# Reading a Helical Interface on a Glutaredoxin-like Protein

The site studied here poses a mixed chemical problem. Small and greasy side chains lie beside a positive charge and a negative one, so a binder has to cover the nonpolar patches while placing its own charges correctly. The target is a glutaredoxin domain-containing protein from Planctomycetota, and the binder is an 84-residue helical miniprotein. All structures and binding outcomes below were computed by a predictive model; none was measured.

Target sequence: MNPTGELLVFTQETCPKCDEAKKKLKAAGMEYKEIRVDTIEGRAEFALHISSINTTPAFYYNGAEYRKVEDVLKQRGK

Starting binder sequence: SDREAQRLVDRRVREIRKALAPIDRVVGGMSRSQVENAAVTAIRMAKNDAEGKQVFEAVMERLVKKAPALEPVYRRIKRALFHS

The target's site ran from Val37 to Ser51, with Ile40, Ala44, Phe46, Ala47 and Leu48 as its nonpolar part and Arg43 and Glu45 as its charges. The binder met it with helices 2 and 3 and the loop between them. Each candidate below carried several substitutions and was compared with the working design, meaning the best design so far. Only a candidate predicted to be better replaced it.

## 1. Positions 37, 55 and 58

Upon N37F/V55I/A58S, the complex with the target was predicted to form less readily, and the working design stayed as it was. In that design, the binder's Asn37 on helix 2 rested against target Ser51. On helix 3, Val55 covered Ile40 and Arg43, while Ala58 just reached Ile40 and Ala44. The model gave no reliable placement for the new side chains. Perhaps the polar Ser58 suited its nonpolar neighbors poorly, but the three effects cannot be separated.

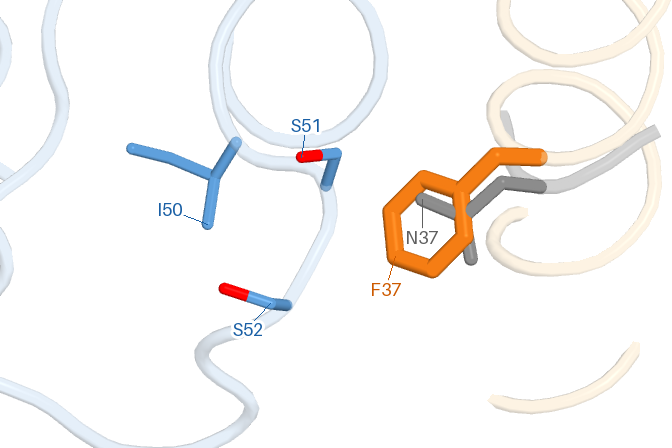
Close-up of N37F, with the old side chain in gray, the new one in orange, and the target's Ile50, Ser51 and Ser52 in blue. Throughout, dashed lines are the polar contacts of just the one model drawn; some don't hold up in repeat predictions, and the text doesn't count them.

## 2. Positions 42, 51 and 63

Summary line: A42L/E51K/L63Y and binding to the target. Predicted direction: steeply downward. The working design was kept. Its Ala42, on helix 2, lay at the edge of target Ala47; on helix 3, Glu51 formed a salt bridge with Arg43 and Leu63 covered Leu48. No trustworthy pose came back for the candidate. A likely contributor was E51K, which set a positive charge where a negative one had paired with Arg43.

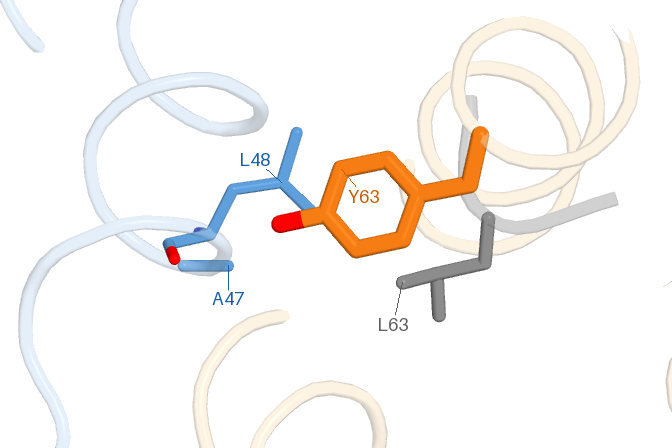
Close-up of L63Y, laid onto the earlier design's pose, with target residues Ala47 and Leu48.

## 3. Positions 37, 45 and 55

Where N37D/M45F/V55Y was made, this binder's predicted affinity slipped, so nothing was carried forward. Besides the contacts of Asn37 and Val55 already described, the working design had Met45 near the end of helix 2. Its side chain lay against target Phe46, and its backbone hydrogen-bonded to Arg43. The new contacts could not be placed with confidence. One possible reason is that Tyr55 was too bulky for a spot that Val had filled.

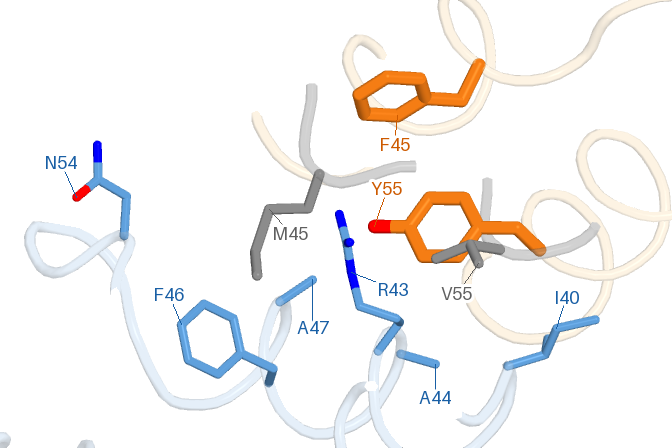
Close-up of V55Y and M45F, with target residues Ile40, Arg43, Ala44, Phe46, Ala47 and Asn54.

## 4. Positions 51, 59 and 62

The E51K/V59T/R62I variant's predicted affinity probably sank far below that of the working design, which remained in place. All three positions are on helix 3. Glu51 paired with target Arg43, Val59 covered Ala44, and Arg62 touched Ala44 and Leu48 while forming a salt bridge with Glu45. The candidate's interface was not resolved reliably. By inference, it suffered at both charged sites: Lys51 faced a like charge, and Ile62 could not pair with Glu45.

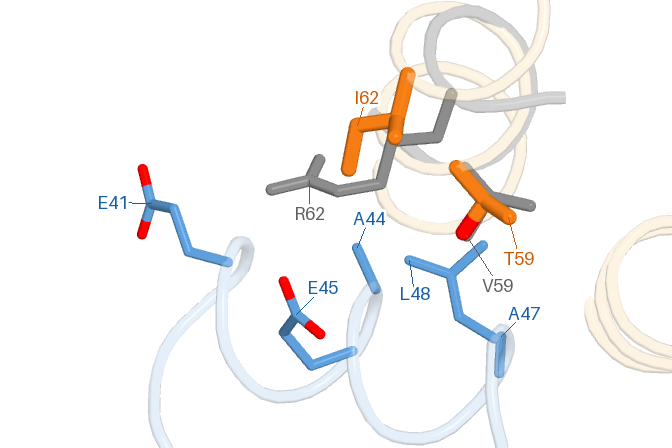
Close-up of R62I and V59T, with target residues Glu41, Ala44, Glu45, Ala47 and Leu48.

## 5. Positions 37, 38 and 63

Upon N37H/A38N/L63M, the complex was predicted to form less readily, and the working design was retained. Asn37 had met target Ser51, and its helix 2 neighbor Ala38 had only grazed Ala47 and Leu48. Leu63, on helix 3, had covered Leu48 from another side of the interface. The model offered no dependable view of the replacements. Asn38 was larger than Ala and may have crowded a close approach, though this candidate could not isolate that effect.

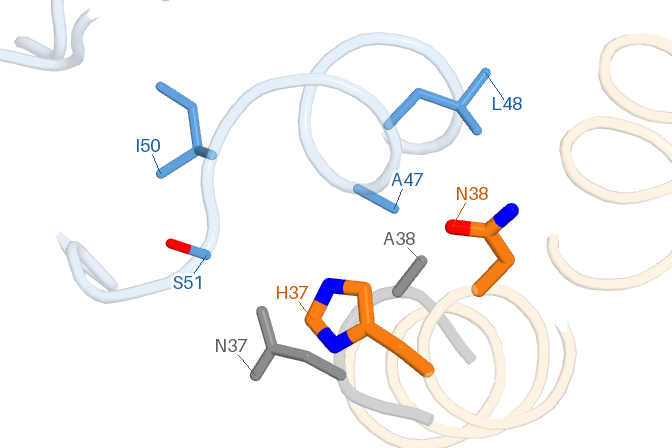
Close-up of N37H and A38N, with target residues Ala47, Leu48, Ile50 and Ser51.

## 6. Positions 42, 55 and 62

Summary line: A42L/V55E/R62N and binding to the target. Predicted direction: sharply downward. The working design did not change. Ala42 had touched target Ala47 lightly, Val55 had covered Ile40 and Arg43, and Arg62 had joined Glu45 through a salt bridge. The new arrangement was too uncertain to read. Asn62 is polar but uncharged, so losing the charge that answered Glu45 is a reasonable partial explanation.

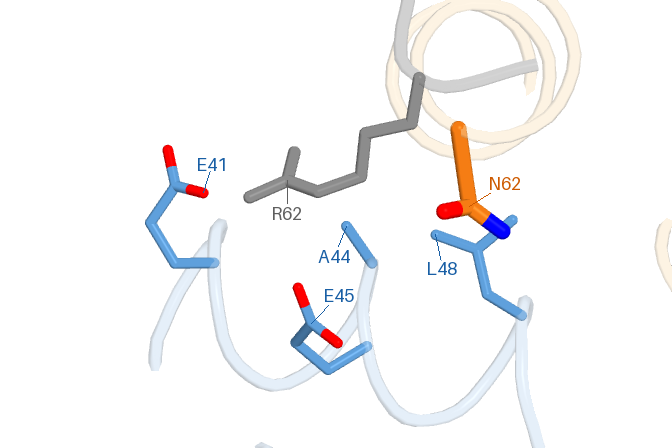
Close-up of R62N, laid onto the earlier design's pose, with target residues Glu41, Ala44, Glu45 and Leu48.

## 7. Positions 38, 54 and 58

Where A38M/Q54W/A58F was made, this binder's predicted affinity slipped, and the substitutions were dropped. Ala38 on helix 2 had brushed target Ala47 and Leu48. On helix 3, Gln54 had lain against Ile40, and Ala58 had sat lightly beside Ile40 and Ala44. No firm pose was available for the variant. Each new side chain was larger than the old one, and crowding, at least around position 38, may have cost more than the added nonpolar surface returned.

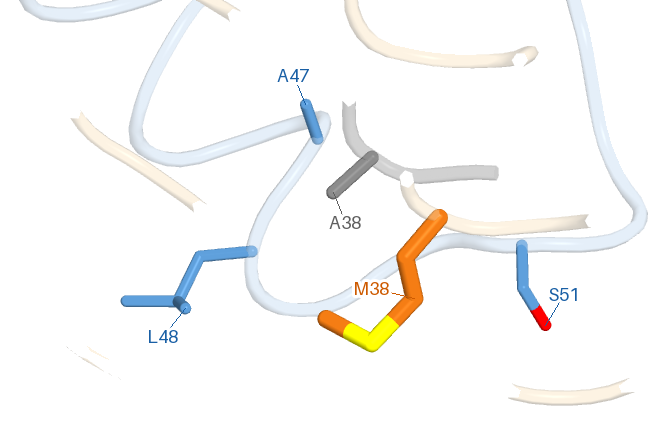
Close-up of A38M, with target residues Ala47, Leu48 and Ser51.

## 8. Positions 38, 47 and 62

The A38L/K47I/R62M variant's predicted affinity probably sank far below that of the working design, which was kept. Lys47, in the loop between helices 2 and 3, had been close to target Arg43, a like charge. Removing it might have looked helpful. Ala38 had made only slight contact, while Arg62 had bridged to Glu45. The variant's contacts were not confidently modelled. Met62 is long but uncharged, so the lost pairing with Glu45 may have outweighed any relief near Arg43.

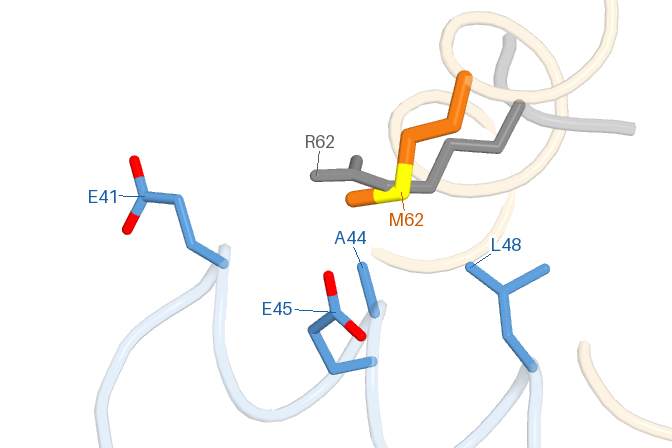
Close-up of R62M, with target residues Glu41, Ala44, Glu45 and Leu48.

## 9. Positions 46, 54 and 62

Upon A46E/Q54N/R62G, the complex was predicted to form much less readily, and the working design stood. Loop residue Ala46 had grazed target Arg43, Gln54 had rested on Ile40, and Arg62 had served both Leu48 and Glu45. The replacements had no reliable pose. Glu46 offered Arg43 an opposite charge, yet the candidate still fell. Gly62 has no side chain to reach Glu45, which probably contributed.

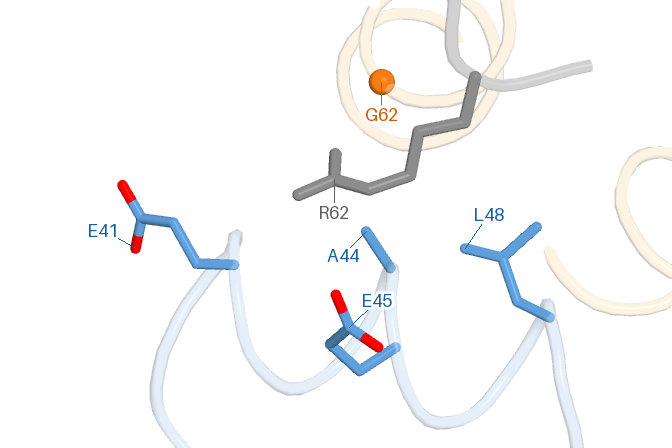
Close-up of R62G, with target residues Glu41, Ala44, Glu45 and Leu48.

## 10. Positions 47, 55 and 58

Summary line: K47R/V55I/A58L and binding to the target. Predicted direction: steeply upward. All three substitutions entered the working design. Arg47 remained near the like-charged target Arg43 but now also lay against it. Ile55 covered Arg43 and Ala44, and Leu58 turned a marginal touch into firm contact with Ala44. Nearby, Met45 gained contact with Arg43, Glu51 with Ile40 and Val59 with Leu48, while Gln54 loosened from Ile40. Larger nonpolar side chains at 55 and 58 probably covered the surface better. V55I had also appeared in the first, weaker candidate, so its effect depended on its companions or was small beside theirs.

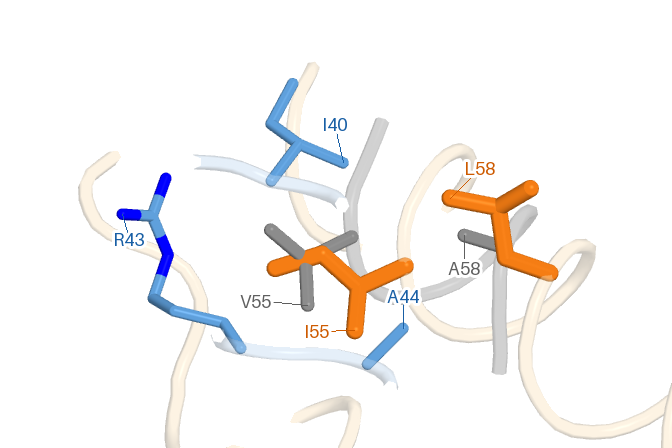
Close-up of V55I and A58L, with target residues Ile40, Arg43 and Ala44.

## 11. Positions 45, 54 and 58

Where M45Q/Q54V/L58M was made, this binder's predicted affinity was preserved, and without a gain the working design stayed. Gln45 kept the backbone hydrogen bond to target Arg43 and the contacts with Arg43 and Phe46. Val54, like Gln54, only skimmed Ile40. Met58 reached Ile40, Glu41 and Ala44, and Arg47 gained a hydrogen bond to the backbone of Val37, but Ile55 lost its contact with Arg43. These gains and losses may have roughly balanced.

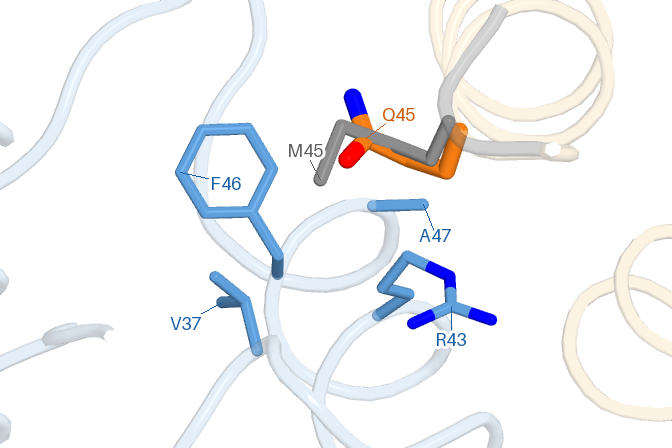
Close-up of M45Q, with target residues Val37, Arg43, Phe46 and Ala47.

## 12. Positions 45, 59 and 63

The M45F/V59F/L63A variant's predicted affinity probably sank far below that of the working design, which was retained. Phe45 kept the contacts of Met45 and added target Asn54; Phe59 kept those of Val59 and added Ala47. Ala63, however, now only grazed Leu48. Asn37 lost Ser51, Arg47 lost Arg43, and Ile55 exchanged Ala44 for Ile40. Arg62 gained a salt bridge with Glu41. The small Ala63 probably left Leu48 poorly covered, a loss the new contacts did not offset.

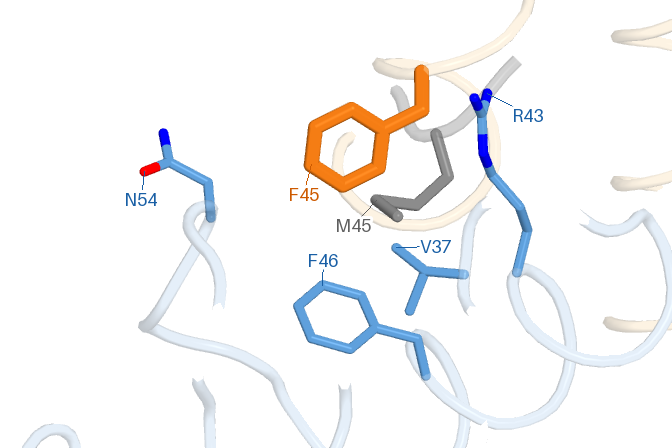
Close-up of M45F, with target residues Val37, Arg43, Phe46 and Asn54.

## 13. Positions 41, 42 and 47

Upon T41A/A42S/R47K, the complex was predicted to form less readily, so the working design was unchanged. Thr41, on helix 2, had touched target Phe46 and Ala47; Ala41 kept only Ala47. Ser42 still grazed Ala47, as Ala42 had. Lys47 stayed against Arg43, much as Arg47 had. The clearest change was the loss at Phe46, perhaps because Ala is smaller than Thr.

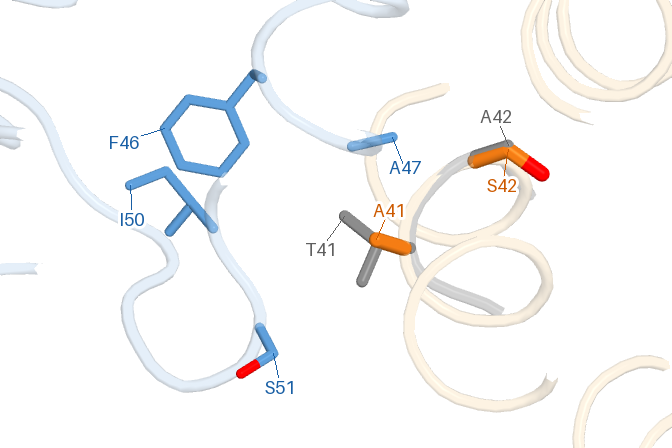
Close-up of T41A and A42S, with target residues Phe46, Ala47, Ile50 and Ser51.

## 14. Positions 51, 58 and 62

Summary line: E51Q/L58R/R62N and binding to the target. Predicted direction: strongly downward. The working design was kept. In it, Glu51 paired with target Arg43 and touched Ile40, Leu58 covered Ala44, and Arg62 paired with Glu45 and lay on Leu48. The variant's interface could not be placed reliably. Both Gln51 and Asn62 are uncharged, so two salt bridges were no longer possible, which plausibly explains part of the fall.

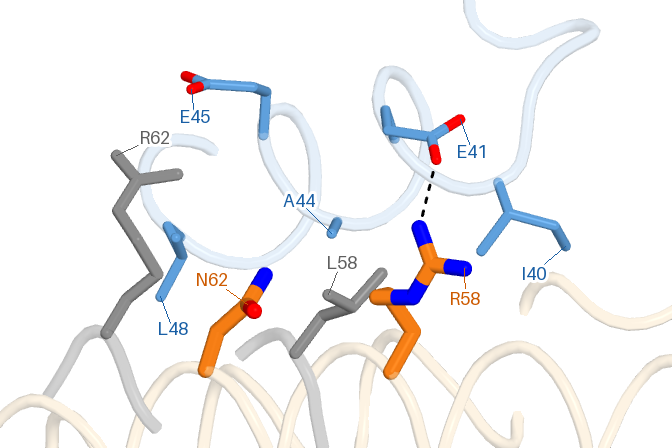
Close-up of L58R and R62N, with target residues Ile40, Glu41, Ala44, Glu45 and Leu48.

## 15. Positions 38, 45 and 55

Where A38Y/M45R/I55T was made, this binder's predicted affinity slipped a long way, and the substitutions were discarded. Contacts did not simply vanish. Tyr38 covered target Ala47 and Leu48, while Arg45 formed side-chain hydrogen bonds to Asn54 and to the backbones of Phe46, Ile50 and Ile53. But Thr55 lost Ala44, Asn37 lost Ser51, and Thr41 lost Phe46. A charged side chain beside Phe46 may have been costly despite its new hydrogen bonds.

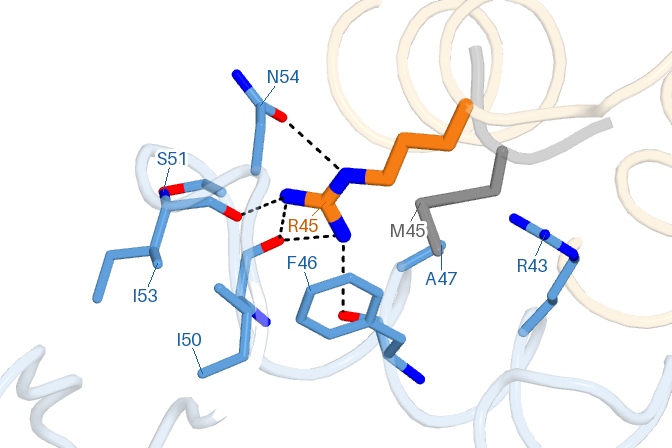
Close-up of M45R, with target residues Arg43, Phe46, Ala47, Ile50, Ser51, Ile53 and Asn54.

## 16. Positions 9, 47 and 55

The V9Y/R47K/I55V variant's predicted affinity probably sank below that of the working design, which remained. Position 9, on helix 1, had no lasting target contact before or after. Lys47 stayed near target Arg43 but no longer lay against it. Val55 kept Arg43 and Ala44 and even added Ile40, and the binder's Arg44 gained a hydrogen bond to Asn54. Met45, however, lost its backbone hydrogen bond to Arg43. The mixed contacts do not settle the cause.

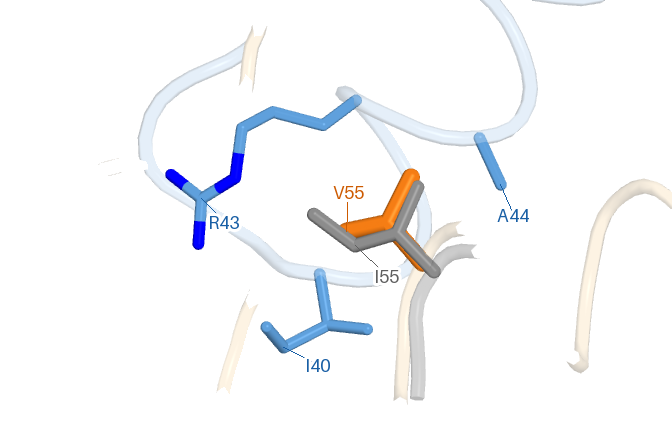
Close-up of I55V, with target residues Ile40, Arg43 and Ala44.

## 17. Positions 11, 52 and 69

Upon R11W/G52A/A69S, the complex was predicted to form more readily, and all three substitutions were carried forward. They sat on helices 1, 3 and 4 respectively, and none had a steady target contact before or after. The one recorded change at the interface was that Gln54 again rested on target Ile40. That alone does not explain the improvement, and the three substitutions were not tested apart.

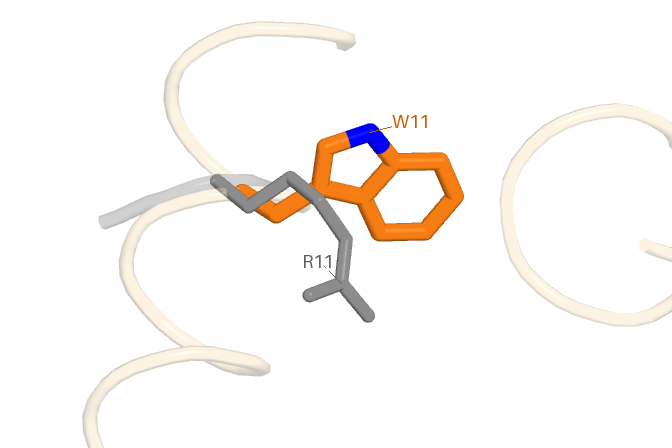
Close-up of R11W, where no target residue is close enough to be drawn.

## 18. Positions 38, 45 and 59

Summary line: A38K/M45E/V59A and binding to the target. Predicted direction: heavily downward. The working design stood. Lys38 gained a hydrogen bond to the backbone of target Leu48. Glu45 kept the contacts of Met45, and Ala59 kept those of Val59 with Ala44 and Leu48. Thr41 lost Phe46, and Ile55 lost Ala44. As with Arg45, a charge beside Phe46 may have been unfavorable, even with Arg43 nearby to attract it.

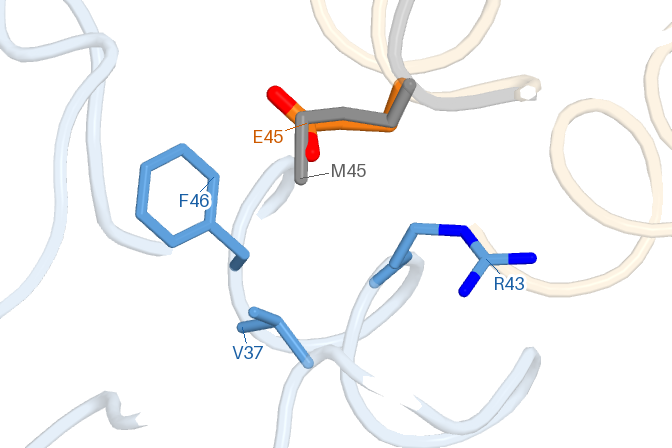
Close-up of M45E, with target residues Val37, Arg43 and Phe46.

## The final design

The overall best was the working design carrying K47R, V55I, A58L, R11W, G52A and A69S. It was predicted to bind far better than the starting design, with a confidently modelled interface.

Final binder sequence: SDREAQRLVDWRVREIRKALAPIDRVVGGMSRSQVENAAVTAIRMARNDAEAKQIFELVMERLVKKAPSLEPVYRRIKRALFHS

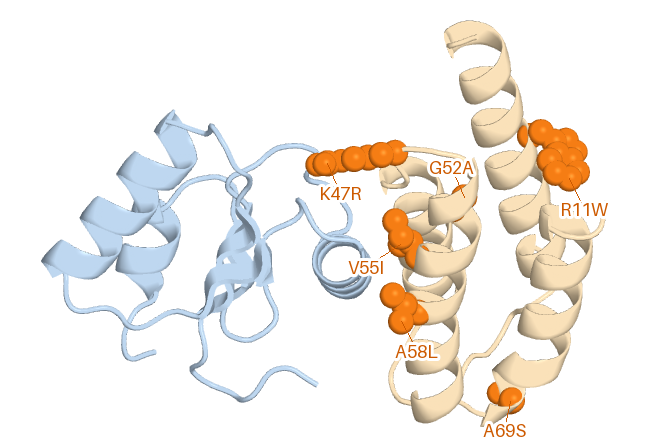
The whole final complex, with the target in pale blue, the binder in pale orange, and the side chains that differ from the start as orange spheres.

## What this target wants from a binder

The predictions favored a nonpolar ridge on helix 3 flanked by two well-placed charges. At 55 and 58, Ile and Leu covered Ile40, Arg43 and Ala44 in the final design. Met58 appeared in a candidate that held level, whereas candidates with Ser, Phe or Arg there fell. Val59 and Leu63 covered Ala44 and Leu48, and every candidate that altered either one was predicted to be worse.

The charges deserve the most care. Glu51 faced Arg43 and Arg62 faced Glu45. Every candidate that replaced either residue fell far, though always with other substitutions present. The predictions therefore favored keeping a negative side chain at 51 and a positive one at 62. Arg47 belonged to the strongest gain, and both candidates that returned it to Lys did worse, but its own share is unknown.

On helix 2, the predictions favored keeping Asn37 by Ser51, small Ala at 38 and 42, and Thr41 against Phe46 and Ala47. At 45, an uncharged side chain looked safer: Met served well and Gln appeared in a level candidate, while those with Arg or Glu fell far and those with Phe also lost ground. More contacts did not guarantee a better prediction, and substitutions away from the interface sometimes accompanied a gain that the contacts could not explain.